The target is the hydroxyacylglutathione hydrolase GloC.

Target sequence: MNLPSPALIRETFPVGPLQCNCTIIGDPISKKAIVVDPGGNHELILARLDALGLKVVSIIHTHAHLDHFLASGQLKEKTGATLHLHKEDQFLWDNLEMQCQMFGVPYTPVPSPDRWLADDEELACGCGVALHTPGHTPGSMSFWFSEAKLLIAGDTLFRRGVGRTDLWGGDQATIVRSIKQRLYTLDEDATVVTGHGPDTRLGDEMRDNPFVRA

Starting minibinder sequence: MELNFEEFKKIVKKLLEKFLNGELTDEDAKELYKAMGLFSGEIYPKLADEMASDKFDYFMQRFVYI

The two are predicted to dock like this:
């Protein structure tokens, strides 16, 4: 078949008290969507989903630091979408109140995840794959959309930086290994959506990242 | 009470200086997170451009983002 497929719908915008990059991924045919890291502002996220004509079916998380899932419970309540997280971050998810207290952020309870993400798992909107990329947290995930050349890296890889590893469960050797083995082996032309701050190009980080190079 | 861009920039500059001098404390971190919550403007690219972005990015990624 030589007919082009419609492009995946993607919107990324900062949300919540730490301006976490929340990403909507939508299938233009089925109108189903994934929301990644709804760190706050659930009404904004709902308004964007509505404006795009999308129905969210899965809320997936790169990791369970508070600023990446503060709005997940409200979104699940309003949409019926299921909550997905890697099991190795359950300890962080279950301790949201402590995290909020530590960082001076108001706490609202979030229900337990509905599903544990697995390494190499296919995502609900087709052509996406979950990659286990531990180090920032033990359950850190990245989401790879090969057709779109899009990598959602959470707080594992930043423009000219890497995620910190000094918080609960972080590990420096592990994040370096994850980046080299799971991220720097992907398409160098990929756009990297980070957990905070600007996009970058994967090939540029392979060459010029001051902390981890290919 | 909401912080405007110049007020937020002033706080970030002060804390970045303390960070670069190895003087940043846990109480400073709490002050920064409070200021982040009071500031609704966009940090990138405007603030990064004004802050000599390599040191600002390192500070944000190393200390602020969790």
């Amino acid at each position: 078949m030589n007919l082009p497929s419609p492009a995946l719908i993607r919107e990324t915008f900062p949300v919540g008290p730490l301006q976490c990059n929340c990403t909507i991924i939508g299938d233009p045919i089925s109108k189903k969507a994934i929301v990644v890291d709804p760190g706050g502002n659930h009404e904004l996220i709902l308004a964007r989903l509505d404006a795009l004509g999308l129905k969210v079916v899965s809320i997936i998380h790169t990791h369970a630091h508070l600023d990446h899932f503060l709005a997940s419970g409200q979104l699940k309540e309003k949409t019926g979408a299921t909550l997905h997280l890697h099991k190795e971050d359950q300890f962080l998810w279950d301790n949201l109140e402590m995290q909020c207290q530590m960082f001076g952020v108001p706490y609202t309870p979030v229900p337990s995840p509905d599903r544990w993400l697995a390494d190499d798992e296919e995502l609900a909107c087709g052509c996406g794959v979950a990659l286990h990329t531990p180090g920032h947290t033990p359950g850190s995930m990245s989401f790879w959309f090969s057709e779109a050349k899009l990598l959602i890296a959470g707080d594992t890889l930043f423009r000219r930086g890497v995620g910190r590893t000094d918080l609960w469960g972080g590990d420096q050797a592990t994040i370096v290994r994850s980046i080299k083995q799971r991220l720097y082996t992907l398409d160098e032309d990929a756009t990297v959506v980070t957990g905070h701050g600007p996009d970058t190009r994967l090939g540029d980080e392979m060459r010029d990242n001051p902390f981890v190079r290919a | 009470m909401e912080l405007n861009f110049e007020e937020f920039k002033k706080i970030v500059k002060k804390l970045l200086e303390k960070f670069l001098n190895g003087e940043l404390t846990d109480e400073d971190a709490k002050e920064l997170y409070k200021a982040m919550g009071l500031f609704s403007g966009e940090i990138y690219p405007k603030l990064a451009d004004e802050m000599a972005s390599d040191k600002f990015d390192y500070f944000m990624q190393r200390f602020v983002y969790i």

All structures and binding outcomes described here are computed predictions, not measurements.

## G41L and F63S

What happens when the starting design, the first reference, takes G41L in a loop and F63S in helix 4?

Predicted affinity decreases. In the reference, the backbone of binder G41 hydrogen-bonds to target Q19, while binder F63 only grazes target R164. The variant cannot be placed reliably on the target, so its contacts are unknown. Leucine may restrict a loop shape that glycine allows, but F63S could also be responsible.

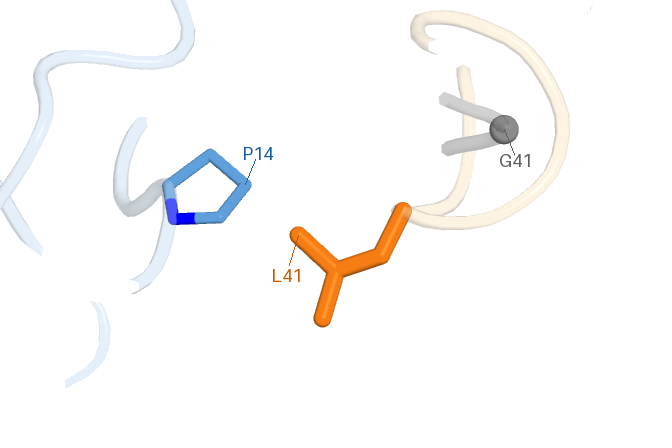
G41L is overlaid on the reference pose near target P14, with the old side chain gray, the new one orange and target residues blue. Only one of the repeated predictions is pictured each time, with dashes for its possible hydrogen bonds; the text counts only contacts that most of the models share.

## M36R and I66K

How does the binder fare with M36R in helix 2 and I66K at its C-terminus?

The pair is predicted to diminish binding sharply. Binder M36 and I66 both rest against target L18. I66 also meets target L66, D67, F103 and L167, and its backbone hydrogen-bonds to target H65 and H136. No dependable arrangement emerges for the variant, plausibly because these largely nonpolar surroundings suit positive charges poorly.

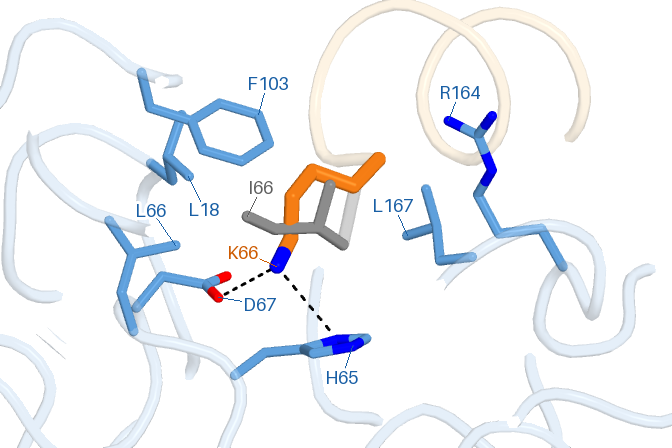
I66K is shown with target L18, H65, L66, D67, F103, R164 and L167.

## G41Y and Y44T

What comes of pairing G41Y in the loop with Y44T in helix 3?

Binding is predicted to weaken. The reference uses its G41 backbone to bond with target Q19 and lays Y44 against target G197 and P198. The variant's placement is uncertain. Threonine may be too short to cover that surface, or the loop may again miss its glycine.

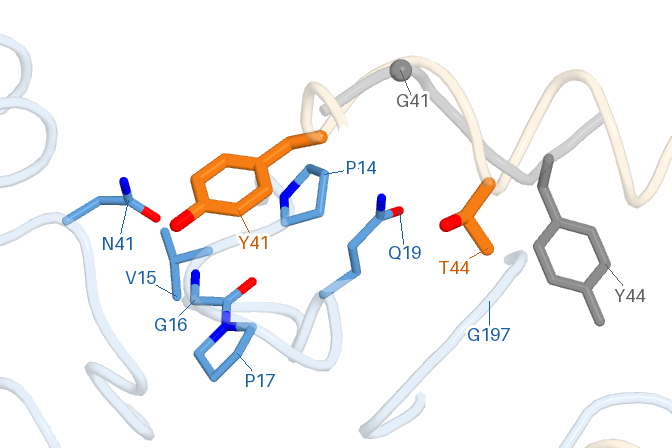
G41Y and Y44T are overlaid on the reference pose, near target residues including P14, Q19 and G197.

## Y33N and Y58P

What do Y33N in helix 2 and Y58P in helix 4 do together?

They lower predicted affinity. Both tyrosines have aromatic partners in the reference: binder Y33 meets target F103, and binder Y58 meets target F211. The variant has no trustworthy bound structure. Losing either ring could cost nonpolar contact, and proline, which lacks a backbone amide hydrogen, may also distort helix 4.

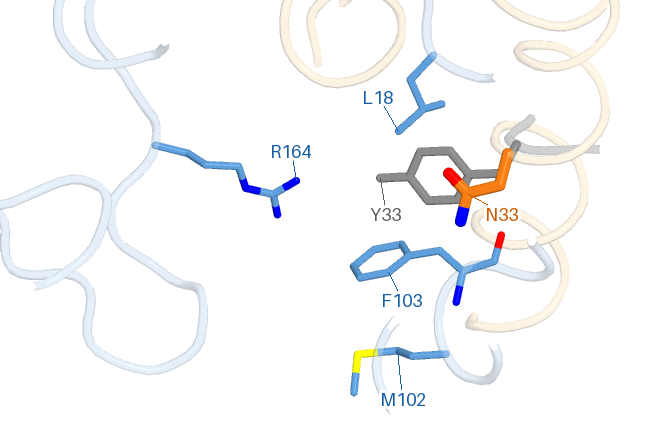
Y33N is overlaid on the reference pose beside target L18, M102, F103 and R164.

## Y33E and R62A

How does Y33E perform alongside R62A in helix 4?

This variant is predicted to diminish binding. Before the change, binder Y33 leans on target F103 and binder R62 has only marginal contact with target R164. The new contacts cannot be established. A carboxylate seems a poor partner for phenylalanine, although its effect cannot be separated from that of R62A.

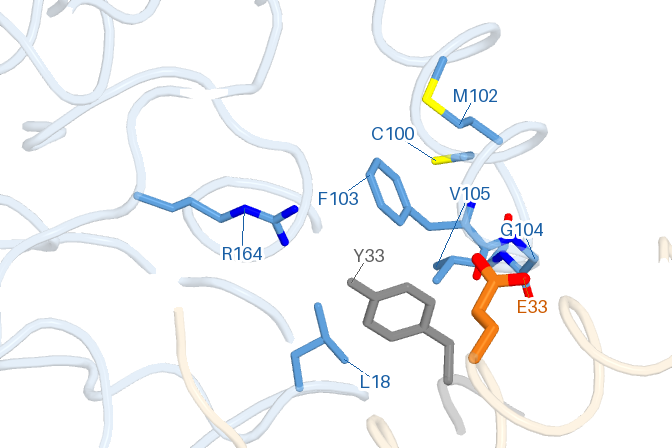
Y33E is overlaid on the reference pose among target residues including L18, F103 and R164.

## Y33I and I66D

What follows from combining Y33I with I66D?

Predicted affinity falls. Binder Y33 and I66 share target F103 as a partner in the reference, but the variant's position is unresolved. Isoleucine keeps position 33 nonpolar, whereas aspartate would bring negative charge near target D67 and several leucines. That makes I66D the likelier cause on chemical grounds.

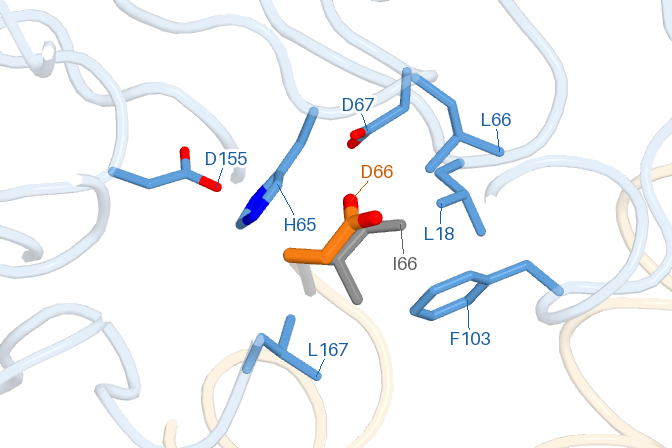
I66D appears with target L18, H65, L66, D67, F103, D155 and L167.

## M36V and F63I

What is the effect of M36V in helix 2 with F63I in helix 4?

The pair is predicted to boost binding, and this variant becomes the reference. Binder V36 keeps methionine's contact with target L18. Where binder F63 only brushes target R164, I63 makes a backbone hydrogen bond to it, and binder Y65 gains contact with target F158. The smaller, still nonpolar side chains may let the binder settle more closely, though neither mutation can be credited alone.

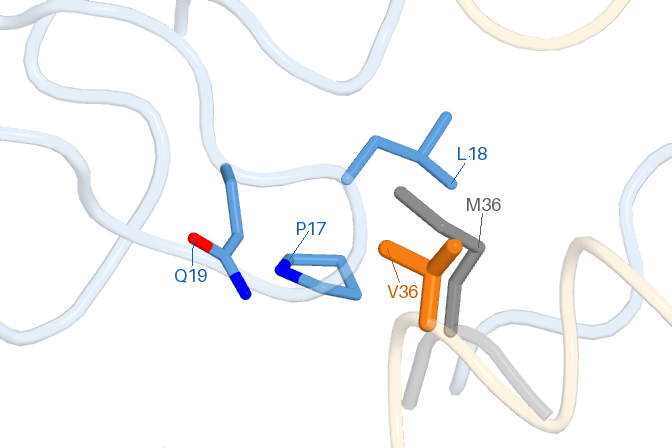
M36V is shown beside target P17, L18 and Q19.

## D57A

What does D57A in helix 4 do by itself?

It decreases predicted affinity. Binder D57 forms a salt bridge with target R159, which alanine cannot make, and the variant lacks a well-defined placement. Because this is the only mutation, the result suggests that the charge pair helps hold helix 4 against the target.

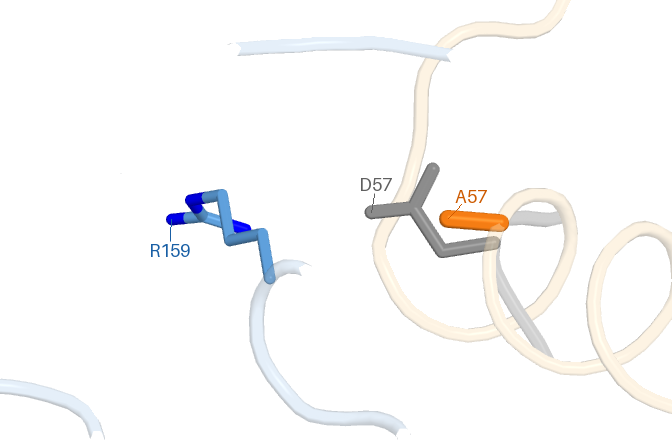
D57A is shown with target R159.

## Y44F and Q61N

How does the reference respond to Y44F in helix 3 and Q61N in helix 4?

Predicted affinity drops steeply. Binder Y44 lies against target G197 and P198, while binder Q61 contacts target F158 and hydrogen-bonds to the backbone of target R159. The variant yields no reliable complex. Asparagine, one carbon shorter than glutamine, may fail to reach that backbone, but the loss of tyrosine's hydroxyl could also matter.

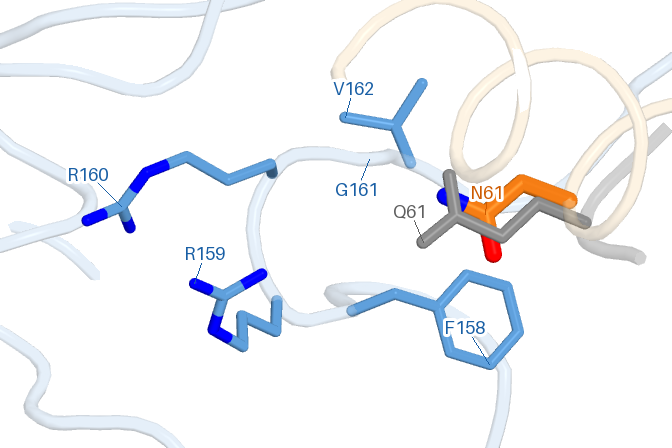
Q61N appears beside target F158, R159, R160, G161 and V162.

## Y33V and I43T

What happens with Y33V in helix 2 and I43T in helix 3?

Modelled binding weakens. Binder Y33 reaches both L18 and F103 of the target in this reference, whereas V33 reaches only L18. Binder I43 sits against target Q19, but T43 has no consistent partner. Although binder Y44 picks up contact with Q19, that apparently does not make up for the losses.

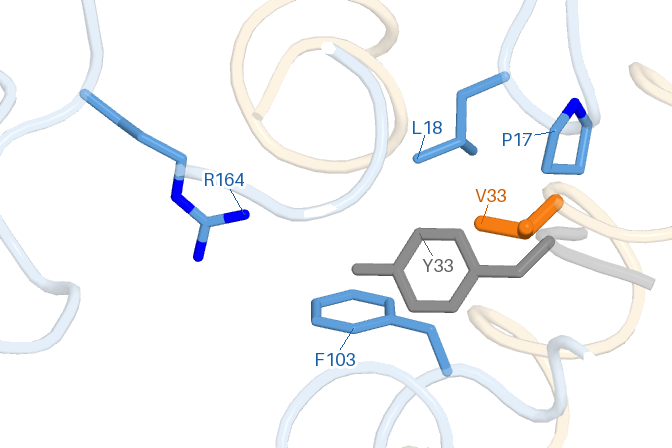
Y33V is shown with target P17, L18, F103 and R164.

## Y65T

What does Y65T, in the binder's C-terminal loop, change?

It is predicted to diminish binding greatly. The ring of binder Y65 nestles against target F158 and H196, and with threonine there the binder cannot be positioned with confidence. This single mutation suggests that a large aromatic side chain is important for spanning the two target rings.

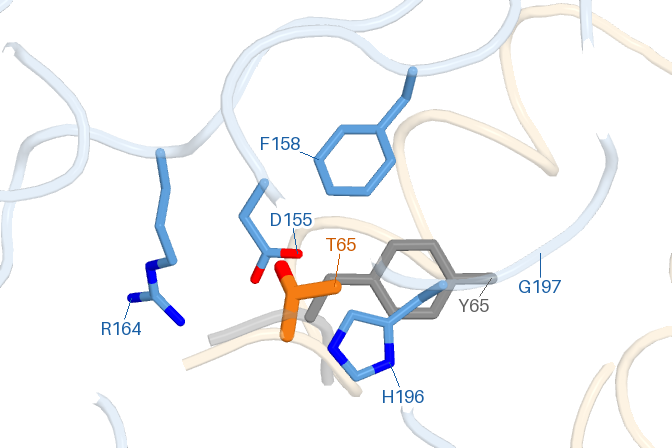
Y65T appears with target D155, F158, R164, H196 and G197.

## Y33A and E42T

Where does Y33A lead when joined by the loop mutation E42T?

Predicted affinity decreases. Binder Y33 contacts target L18 and F103, but A33 only skims target P17 and L18. Binder position 42 stays peripheral, brushing target Q19 before and target P14 and Q19 after.

Elsewhere, binder I63 and I66 lose backbone hydrogen bonds to target R164 and H63 respectively, and binder Y65 parts from target F158. Removing bulk at position 33 may shift how the whole binder sits.

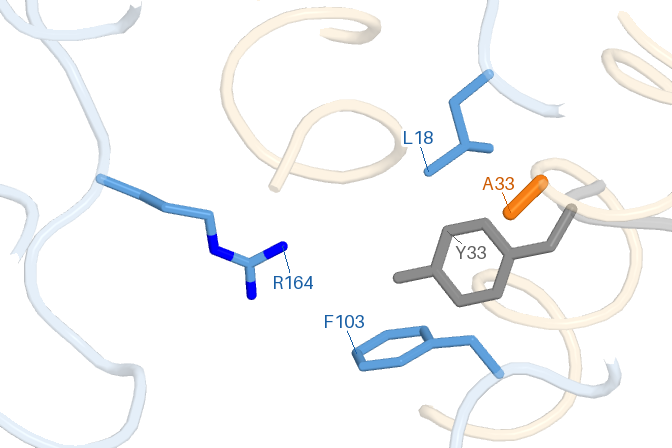
Y33A is shown near target L18, F103 and R164.

## Y33I and F39V

What results from Y33I together with the loop mutation F39V?

Predicted affinity increases greatly, and both mutations are carried into the new reference. Binder I33 retains both target L18 and F103, which valine and alanine at this position do not. Binder F39 has only glancing contact with target Q19, while V39 hydrogen-bonds to it through its backbone. Binder Y44 and P45 gain contacts with target Q19 and P14 respectively, although the bond from binder I63 to target R164 disappears.

A better-seated loop may explain the gain, but the two mutations are not tested separately. The result also supports I66D as the problem in the earlier Y33I variant.

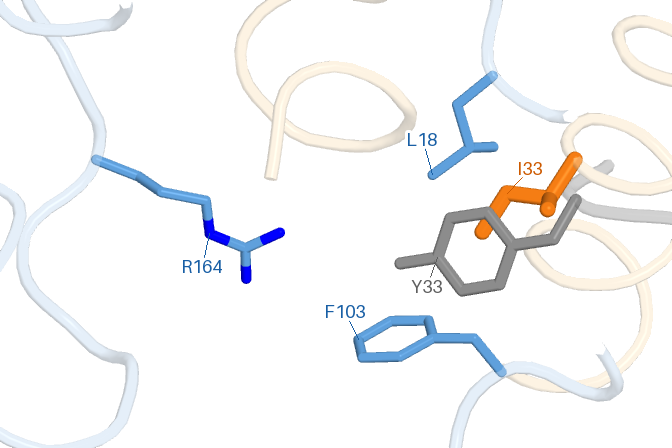
Y33I is shown near target L18, F103 and R164.

## A48L

How does A48L in helix 3 affect the design?

It is predicted to boost binding, so the reference now includes it. Binder A48 has no persistent target contact, and L48 just reaches target G197. Meanwhile, binder I66 loses contact with target D67. These small shifts do not clearly explain the gain; leucine might instead help by steadying the binder's fold.

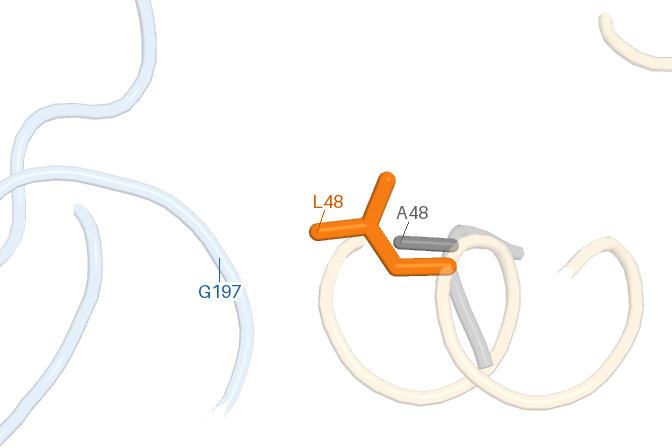
A48L appears beside target G197.

## K46R

What about K46R, also in helix 3?

Predicted affinity is essentially unchanged, and the reference keeps its lysine. Neither side chain at binder position 46 engages the target consistently, which probably explains why exchanging one positive residue for another matters so little.

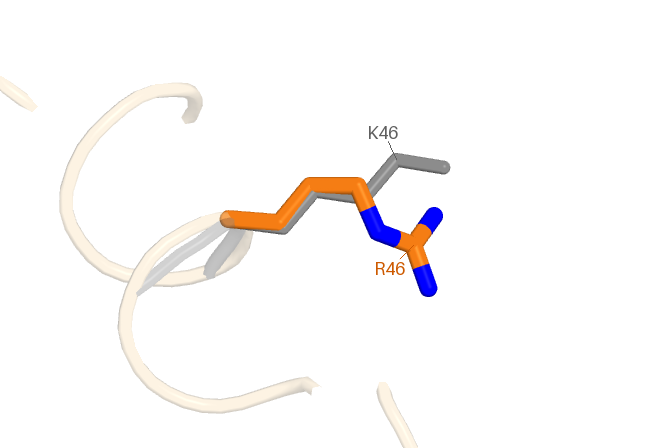
K46R is shown with no target residue close enough to draw.

## The overall design

Which design comes out best?

It is the variant carrying Y33I, M36V, F39V, A48L and F63I. Its predicted affinity is far higher than that of the start, and its interface is modelled with confidence.

Final sequence: MELNFEEFKKIVKKLLEKFLNGELTDEDAKELIKAVGLVSGEIYPKLLDEMASDKFDYFMQRIVYI

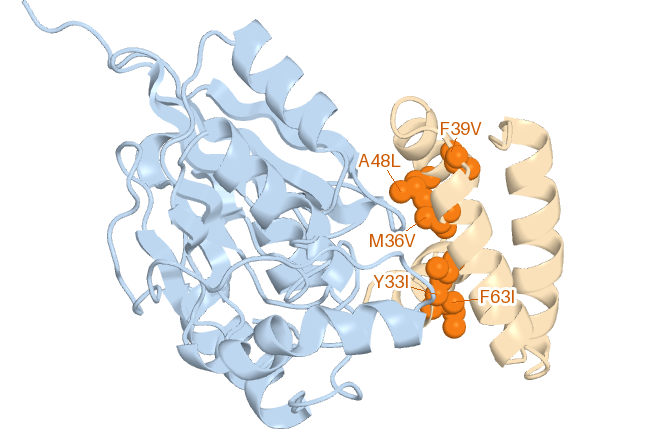
The final complex shows the target in pale blue and the binder in pale orange, with side chains that differ from the start as orange spheres.

So what does GloC want from a binder?

Around target L18, the predictions favor branched nonpolar side chains: binder I33, V36 and I66. In the final complex, I66 also contacts target F103, and its backbone bonds to target H65 and H136. Nearby, the backbones of binder V36 and V39 bond to target Q19, and that of binder G37 to target P17. Binder Y44 and P45 cover target P14, and leucine is preferred to alanine at binder position 48.

Along helix 4 and the tail, the predictions favor an acidic D57 for target R159, an aromatic Y58 for target F211, Q61 with the reach to bond to the target R159 backbone, and an aromatic Y65 for target F158 and H196. Of these, D57 and Y65 have the most direct support, from single mutations.

The predictions argue against removing that acid or that ring. Less certainly, since the mutations come in pairs, they disfavor charge at binder positions 36 and 66, small or strongly polar residues at 33, bulk in place of G41, shorter side chains at 43, 44 and 61, and proline at 58.